Biochemist: The target is a VRR-NUC domain-containing protein: MRESVIEKKVTEYAKEQGWLSYKWSSPNSRGVPDRLYFKRCLVVVVEFKATNKKPSKLQKEIHKKLNEQGFLVHVIDSIETGKQLFTR

The starting binder is a nanobody: QVQLVESGGALVQPGGSLRLSCAASGFTGRILDMRWYRQAPGKEREWVAAIAVLGDDTTYEDSVKGRFTISRDDARNTVYLQMNSLKPEDTAVYYCAASTGAAAFSPRHEEGIDHWGQGTQVTVSS

A model of the two together, with the target as the first chain:
Amino acid sequence: MRESVIEKKVTEYAKEQGWLSYKWSSPNSRGVPDRLYFKRCLVVVVEFKATNKKPSKLQKEIHKKLNEQGFLVHVIDSIETGKQLFTR
Amino acid sequence: QVQLVESGGALVQPGGSLRLSCAASGFTGRILDMRWYRQAPGKEREWVAAIAVLGDDTTYEDSVKGRFTISRDDARNTVYLQMNSLKPEDTAVYYCAASTGAAAFSPRHEEGIDHWGQGTQVTVSS
């Protein structure tokens, strides 16, 4: 399944569960995760991938920088797992 | 019955090492996030380390960076905390926590944590 389909379905579900969401774009910095989700002082950072695909080396470098600042990045390659992330 | 069972806590000298384990059982959904917290006597519980199960991202509280390593074994639903160069200020009850959904993205917050273990005592004494 394509990344864009997974991202769309998961984001629709997250919004139904009360999450505010924006696609993350950083024109001068490649490899940032795809989307941010916000609800009641929580922030969820998601990197979407097509089924069974993994982050690129560049994306993993950015994930490491985010980890150094105390943030996890969730890598989501299925609609089911993505929806679970925003369930509850 | 969902359970998180910590083990490996002990009395050690400063500079010593310990490896904590947390075995998860009884979960019907996929675990997405596992964390270690600690609570020293008379203090509020604080976050130590976290791992996102998908993608293996890890993050650490500043005072333990470079000394502690969180890791996991997918086949056993077990998370580990390798603690090196232990200091007296690391003395605390260490708790394992798990979430099957979104937890507080800031690791210093407990919001969104579904399940907690009973804790294992780590004592670092000179």
């Amino acid at each position: 399944m394509r990344e864009s389909v997974i991202e769309k379905k998961v984001t629709e579900y997250a919004k139904e569960q009360g999450w505010l969401s924006y696609k993350w774009s950083s024109p001068n910095s490649r490899g940032v995760p795809d989307r941010l989700y916000f609800k009641r002082c929580l922030v969820v950072v998601v990197e979407f991938k097509a089924t069974n695909k993994k982050p690129s080396k560049l994306q993993k470098e950015i994930h490491k920088k985010l980890n150094e600042q105390g943030f996890l990045v969730h890598v989501i390659d299925s609609i089911e797992t993505g929806k679970q992330l925003f369930t509850r | 019955q969902v359970q998180l069972v910590e083990s490996g806590g002990a009395l050690v000298q400063p500079g010593g090492s310990l490896r904590l384990s947390c075995a998860a059982s009884g979960f019907t959904g996929r675990i997405l996030d596992m964390r270690w917290y600690r609570q020293a006597p008379g203090k509020e519980r604080e976050w130590v380390a976290a791992i996102a199960v998908l993608g293996d991202d890890t993050t650490y509280e500043d005072s333990v960076k470079g000394r502690f390593t969180i890791s996991r074994d997918d086949a056993r639903n077990t998370v580990y905390l390798q603690m090196n160069s232990l200091k007296p200020e690391d003395t605390a009850v260490y708790y394992c926590a798990a979430s099957t959904g979104a937890a507080a993205f800031s690791p210093r917050h407990e919001e969104g944590i579904d399940h907690w273990g009973q804790g294992t005592q780590v004592t670092v004494s000179s």

What is the site like?

Structural biologist: It combines target strand residues L42 to V45 and H74 to I76, the loop from G70 to V73, and helical residues including N67, T81, Q84 and L85. Numbering is sequential along each chain, not an antibody scheme. All structures and binding effects here come from computation, not measurement.

Biochemist: Each design is compared with its parent, the best so far. Does D33E, in CDR1, improve binding?

Structural biologist: The starting nanobody has no reliable pose, so D33 has no assignable partners. No, predicted binding is on a par. Lengthening the acidic side chain leaves the placement uncertain.

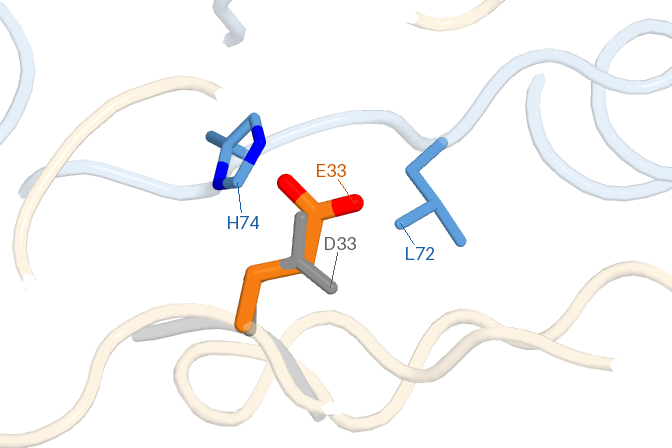
D33E with target L72 and H74, showing the old side chain in gray, the new in orange and target residues in blue. In every panel, a dashed line is a polar contact in that particular model; only those that persist from model to model count as bonds in the text.

Biochemist: Do I51L and T59A, in CDR2, leave binding unchanged?

Structural biologist: Yes, about unchanged in the prediction. Reshaping one hydrophobic side chain and trimming a threonine yields no dependable pose, and the parent stays.

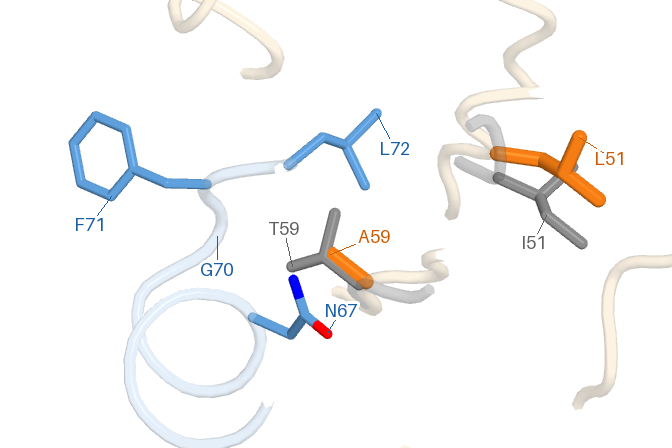
I51L and T59A with target N67, G70, F71 and L72.

Biochemist: Is D57S in CDR2, with G101I in CDR3, likely to hurt the interaction?

Structural biologist: No, it is predicted to stay about the same. A charge goes and a flexible glycine becomes bulky, but the nanobody still has no settled position. The pair is dropped.

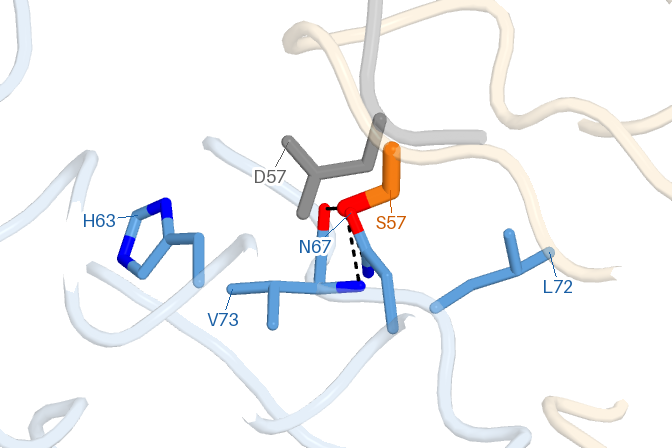
D57S with target H63, N67, L72 and V73.

Biochemist: Is A103S with P107L, both in CDR3, better, worse or a tie?

Structural biologist: Worse, as computed. The edits add a hydroxyl and remove proline's backbone restraint, but there are no trustworthy contacts to explain the decline.

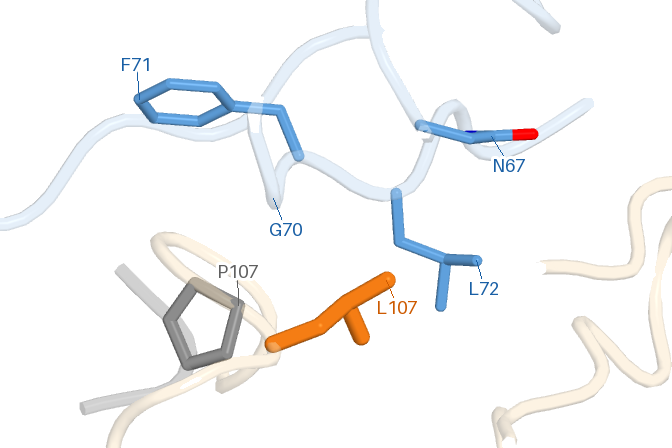
P107L with target N67, G70, F71 and L72.

Biochemist: Does G29F in CDR1, with F105P in CDR3, improve on the parent?

Structural biologist: No, predicted binding declines. Losing glycine and introducing proline can both restrict loop shapes, though with the pose unresolved that is only a possibility.

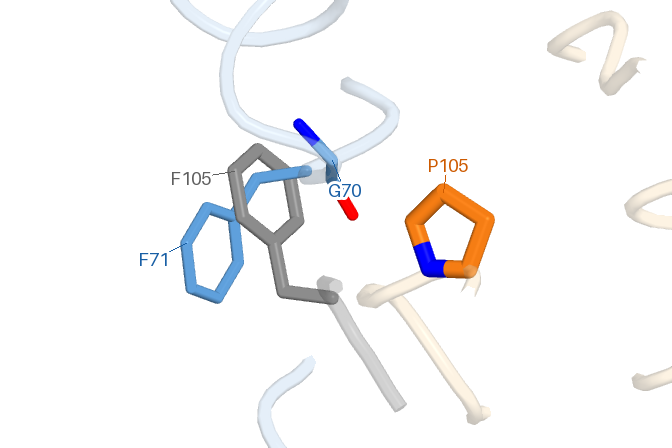
F105P with target G70 and F71, the old binder laid onto the new pose.

Biochemist: Do A52G in CDR2 and I113F in CDR3 leave binding as it is?

Structural biologist: No, modelled binding goes down. One removes a methyl and the other introduces a ring, and the placement is too uncertain to blame either.

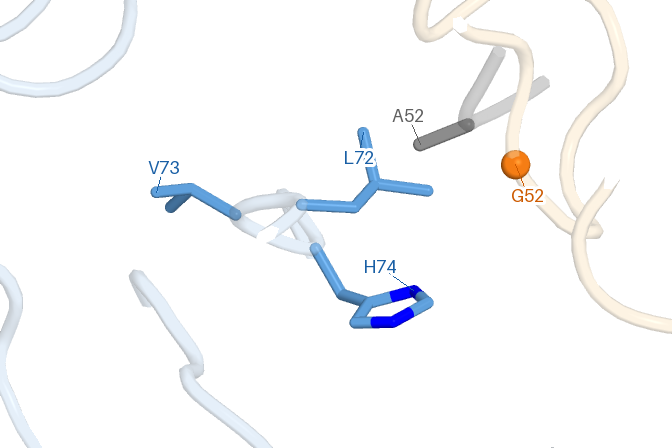
A52G with target L72, V73 and H74.

Biochemist: Is D57Y with P107G likely to hurt?

Structural biologist: Yes, it is predicted to. An aromatic ring in CDR2 and a more flexible CDR3 backbone produce no credible pose, so the cause is unclear.

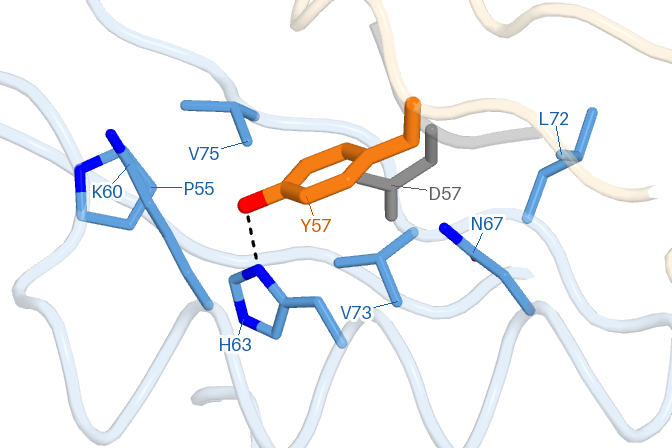
D57Y with target K60, H63, N67, L72 and V73.

Biochemist: How would you tag D57S alone: better, worse or tie?

Structural biologist: D57 has no assignable contacts in the parent. The prediction is better, and this becomes the new parent. The nanobody now takes a definite pose, with S57 hydrogen-bonding to target N67 and the V73 backbone while resting against L72. A small, neutral hydroxyl probably suits this spot because aspartate's charge is costly to bury. Since the same edit only ties when paired with G101I, that isoleucine apparently cancels the benefit.

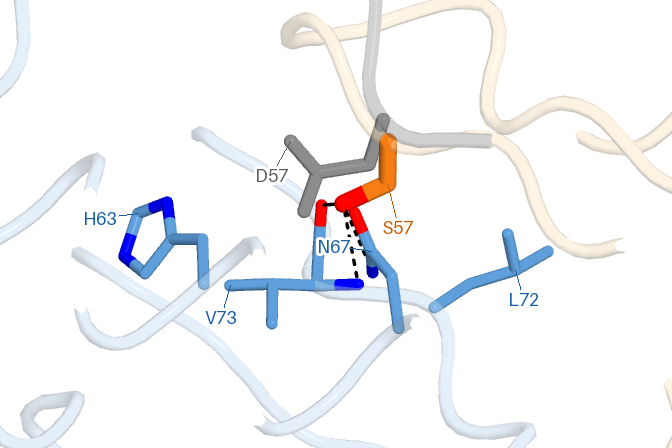
D57S with target H63, N67, L72 and V73.

Biochemist: Do L32F in CDR1 and H109Y in CDR3 improve binding?

Structural biologist: L32 lies against target Q84 and L85, while H109 makes no lasting contact. Yes, predicted binding improves, and both edits carry forward.

F32 keeps those partners and adds target T81, while Y109 also lacks a steady partner. Binder R30 gains packing and a hydrogen bond with T81, although the binder's R30 and T100 lose backbone bonds to target Q84, and its A102 leaves target V44. The larger ring plausibly covers the helix more fully, but its effect cannot be separated from that of H109Y.

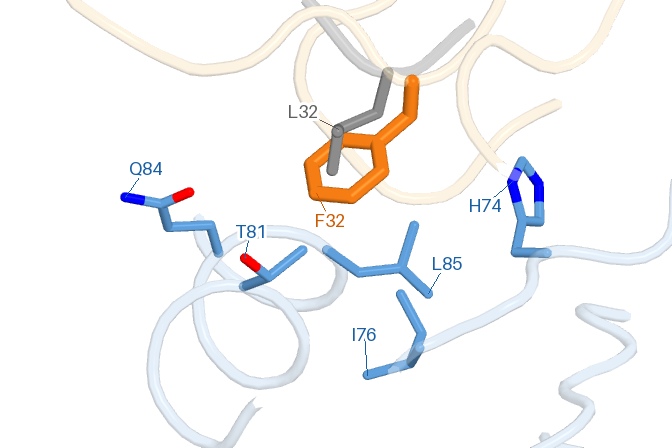
L32F with target H74, I76, T81, Q84 and L85.

Biochemist: Is binding unchanged by F32V together with A104W in CDR3?

Structural biologist: F32 spans target T81, Q84 and L85, and A104 only grazes target L42. No, computed binding goes down. V32 no longer reaches T81, and binder R30 loses its hydrogen bond there. W104 settles against L42 and some packing appears elsewhere, without making up the difference. This fits a preference for a large residue at 32, though the tryptophan could carry its own cost.

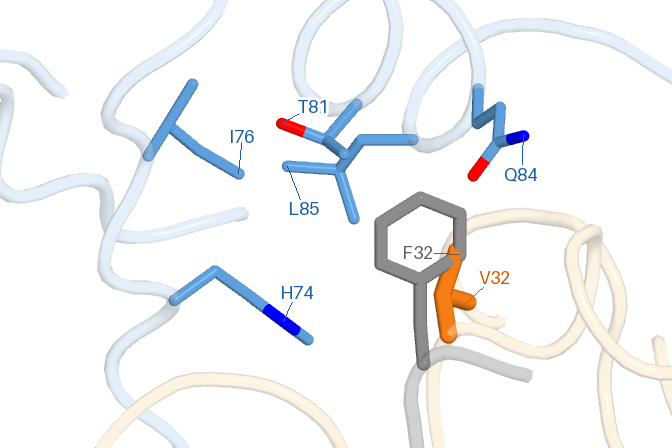
F32V with target H74, I76, T81, Q84 and L85.

Biochemist: Would A52Y hurt the interaction?

Structural biologist: A52 sits against target L72. Yes, it is predicted to hurt badly. The nanobody can no longer be placed reliably. As this is a single edit, the likely reading is that a space suited to a methyl cannot take a tyrosine ring.

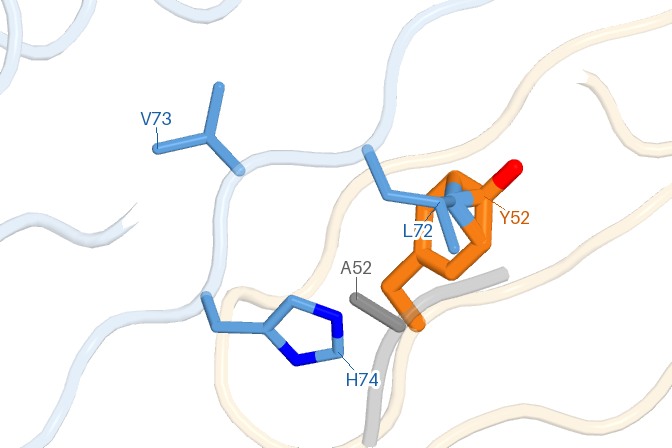
A52Y with target L72, V73 and H74.

Biochemist: Better, worse or tie for S57T with F105E?

Structural biologist: S57 bonds to target N67 and the V73 backbone and touches L72, while F105 leans on target V43. Far worse, by prediction.

T57 keeps the V73 bond, but merely touches N67 and loses L72. E105 makes a backbone-to-backbone hydrogen bond with V43 and contacts target V43, V45, F71 and L72. Salt bridges from binder D56 to target K60 and binder K65 to target E68 disappear. A carboxylate among hydrophobic residues is probably costly, and threonine's methyl may disturb the serine's bonding geometry. Either could dominate.

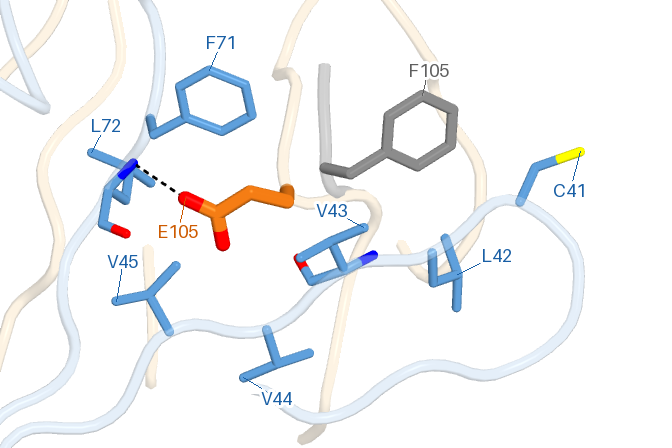
F105E with target V43, V45, F71 and L72.

Biochemist: Does F105A improve on the parent?

Structural biologist: This removes the ring lying on target V43. Yes, predicted binding improves, and the edit is kept. The A105 backbone hydrogen-bonds to the backbones of target V43 and L72. Binder S57, A102 and S106 gain packing on target V73, L85 and F71, respectively, although binder D56 loses its salt bridge and binder T58 its backbone bond to target N67. A small, uncharged side chain seems to let the main chains meet, without glutamate's charge penalty and with the backbone NH that proline lacks.

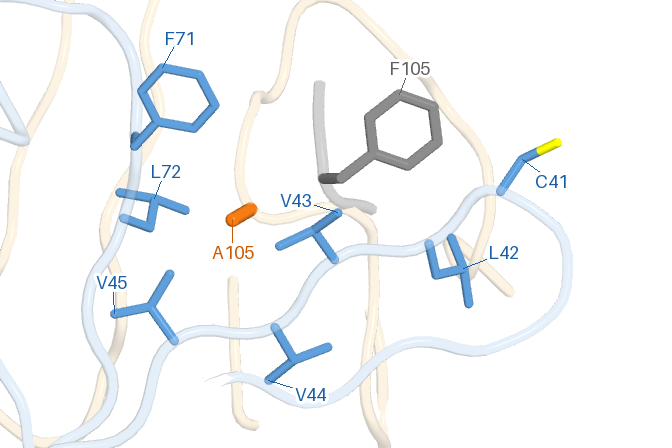
F105A with target V43, V45, F71 and L72.

Biochemist: Do L54S in CDR2 and S106H in CDR3 leave binding unchanged?

Structural biologist: L54 shares a backbone hydrogen bond with target V75, and S106 touches target F71. Yes, modelled binding is about the same, so the parent stays.

S54 loses that bond and only brushes target H74 and V75. H106 bonds to the backbone of target Q69 and lies over G70 and F71. Binder E111 picks up target C41, while binder P107 leaves target L72. A gain in CDR3 may be offsetting a loss in CDR2.

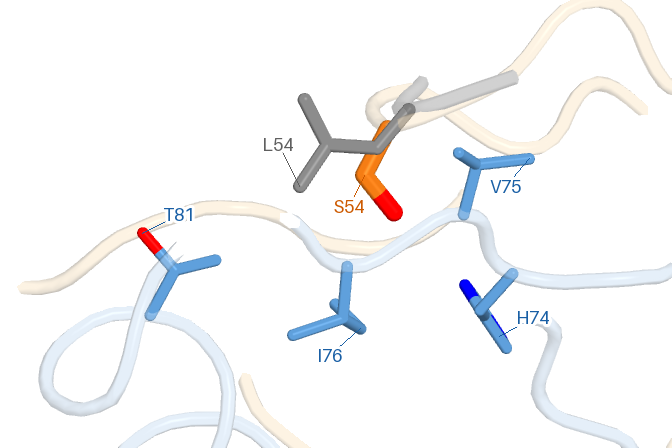
L54S with target H74, V75, I76 and T81.

Biochemist: Is S106H with P107A likely to hurt?

Structural biologist: In the parent, S106 rests on target F71 and P107 on target L72. No, the pair is expected to help, and both edits carry forward.

H106 again bonds to the target's Q69 backbone and covers G70 and F71, and A107 forms a backbone-to-backbone bond with G70. Binder E111 gains target C41, while binder S57 loses its packing on target V73. Alanine supplies the NH missing from proline, which may let the loops pair, and this time binder L54 is intact. Neither edit is isolated, however. Leucine and glycine at 107 also supply an NH, yet appear in worse designs, with other companion edits and an unsettled parent.

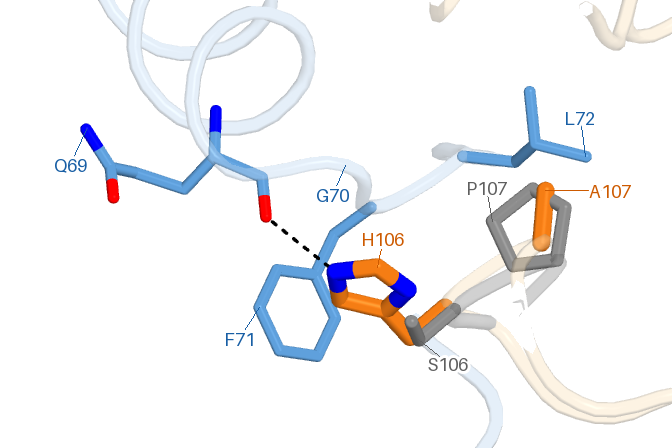
S106H and P107A with target Q69, G70, F71 and L72.

Biochemist: Which tag fits R30D in CDR1 with A52T: better, worse or tie?

Structural biologist: R30 touches and hydrogen-bonds to target T81, and A52 now just skims target L72, V73 and H74. Worse, as predicted.

D30 keeps a bond to T81 and adds packing and a backbone bond with target Q84. T52 presses on L72, and binder L54 loses its backbone bond to target V75. Extra bulk at 52 may displace CDR2, which would agree with A52Y, but the charge reversal at 30 could also contribute.

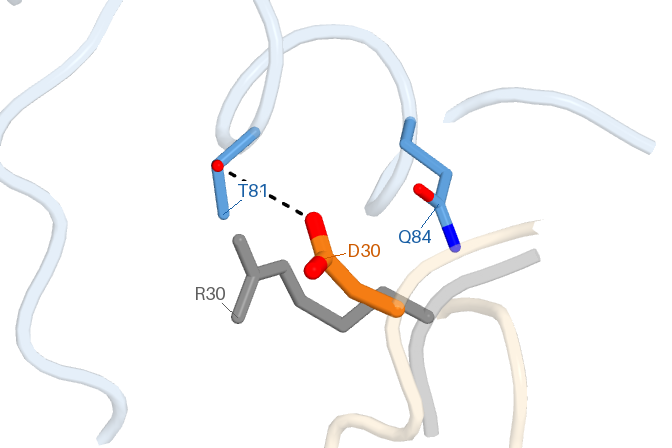
R30D with target T81 and Q84.

Biochemist: Which design is best overall?

Structural biologist: The one carrying L32F, D57S, F105A, S106H, P107A and H109Y. It has a confidently modelled interface and is predicted to bind far better than the start: QVQLVESGGALVQPGGSLRLSCAASGFTGRIFDMRWYRQAPGKEREWVAAIAVLGDSTTYEDSVKGRFTISRDDARNTVYLQMNSLKPEDTAVYYCAASTGAAAAHARYEEGIDHWGQGTQVTVSS

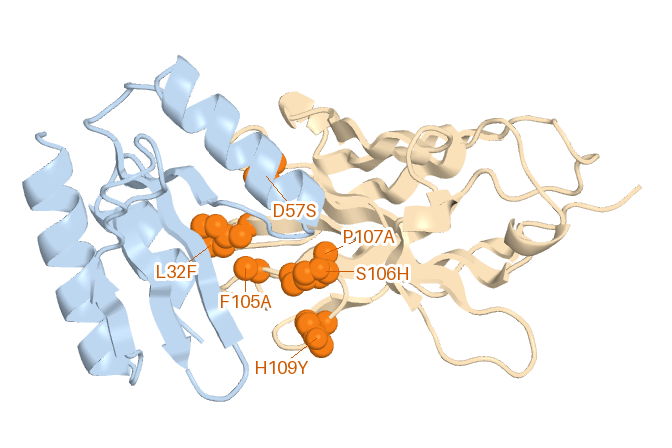
The whole final complex, with the target pale blue, the binder pale orange and side chains that differ from the start as orange spheres.

Biochemist: What does this target want from a binder?

Structural biologist: The predictions favor hydrogen bonds to the target's exposed backbone, surrounded by close packing. The clearest preferences are a small, neutral hydroxyl at binder 57 and a small, uncharged residue at 105. Paired edits also support histidine at 106 and alanine at 107 along target Q69 to F71, and an aromatic ring at 32 against the helix bearing target T81, Q84 and L85. Binder R30 and A102 hold that helix too, binder L54 pairs with target V75, and binder D33, A50 and T59 gather around target L72.

The predictions argue against bulk at binder 52. Less certainly, they discourage charge at 105, branching at 57, isoleucine at 101 and shrinking the side chain at 32.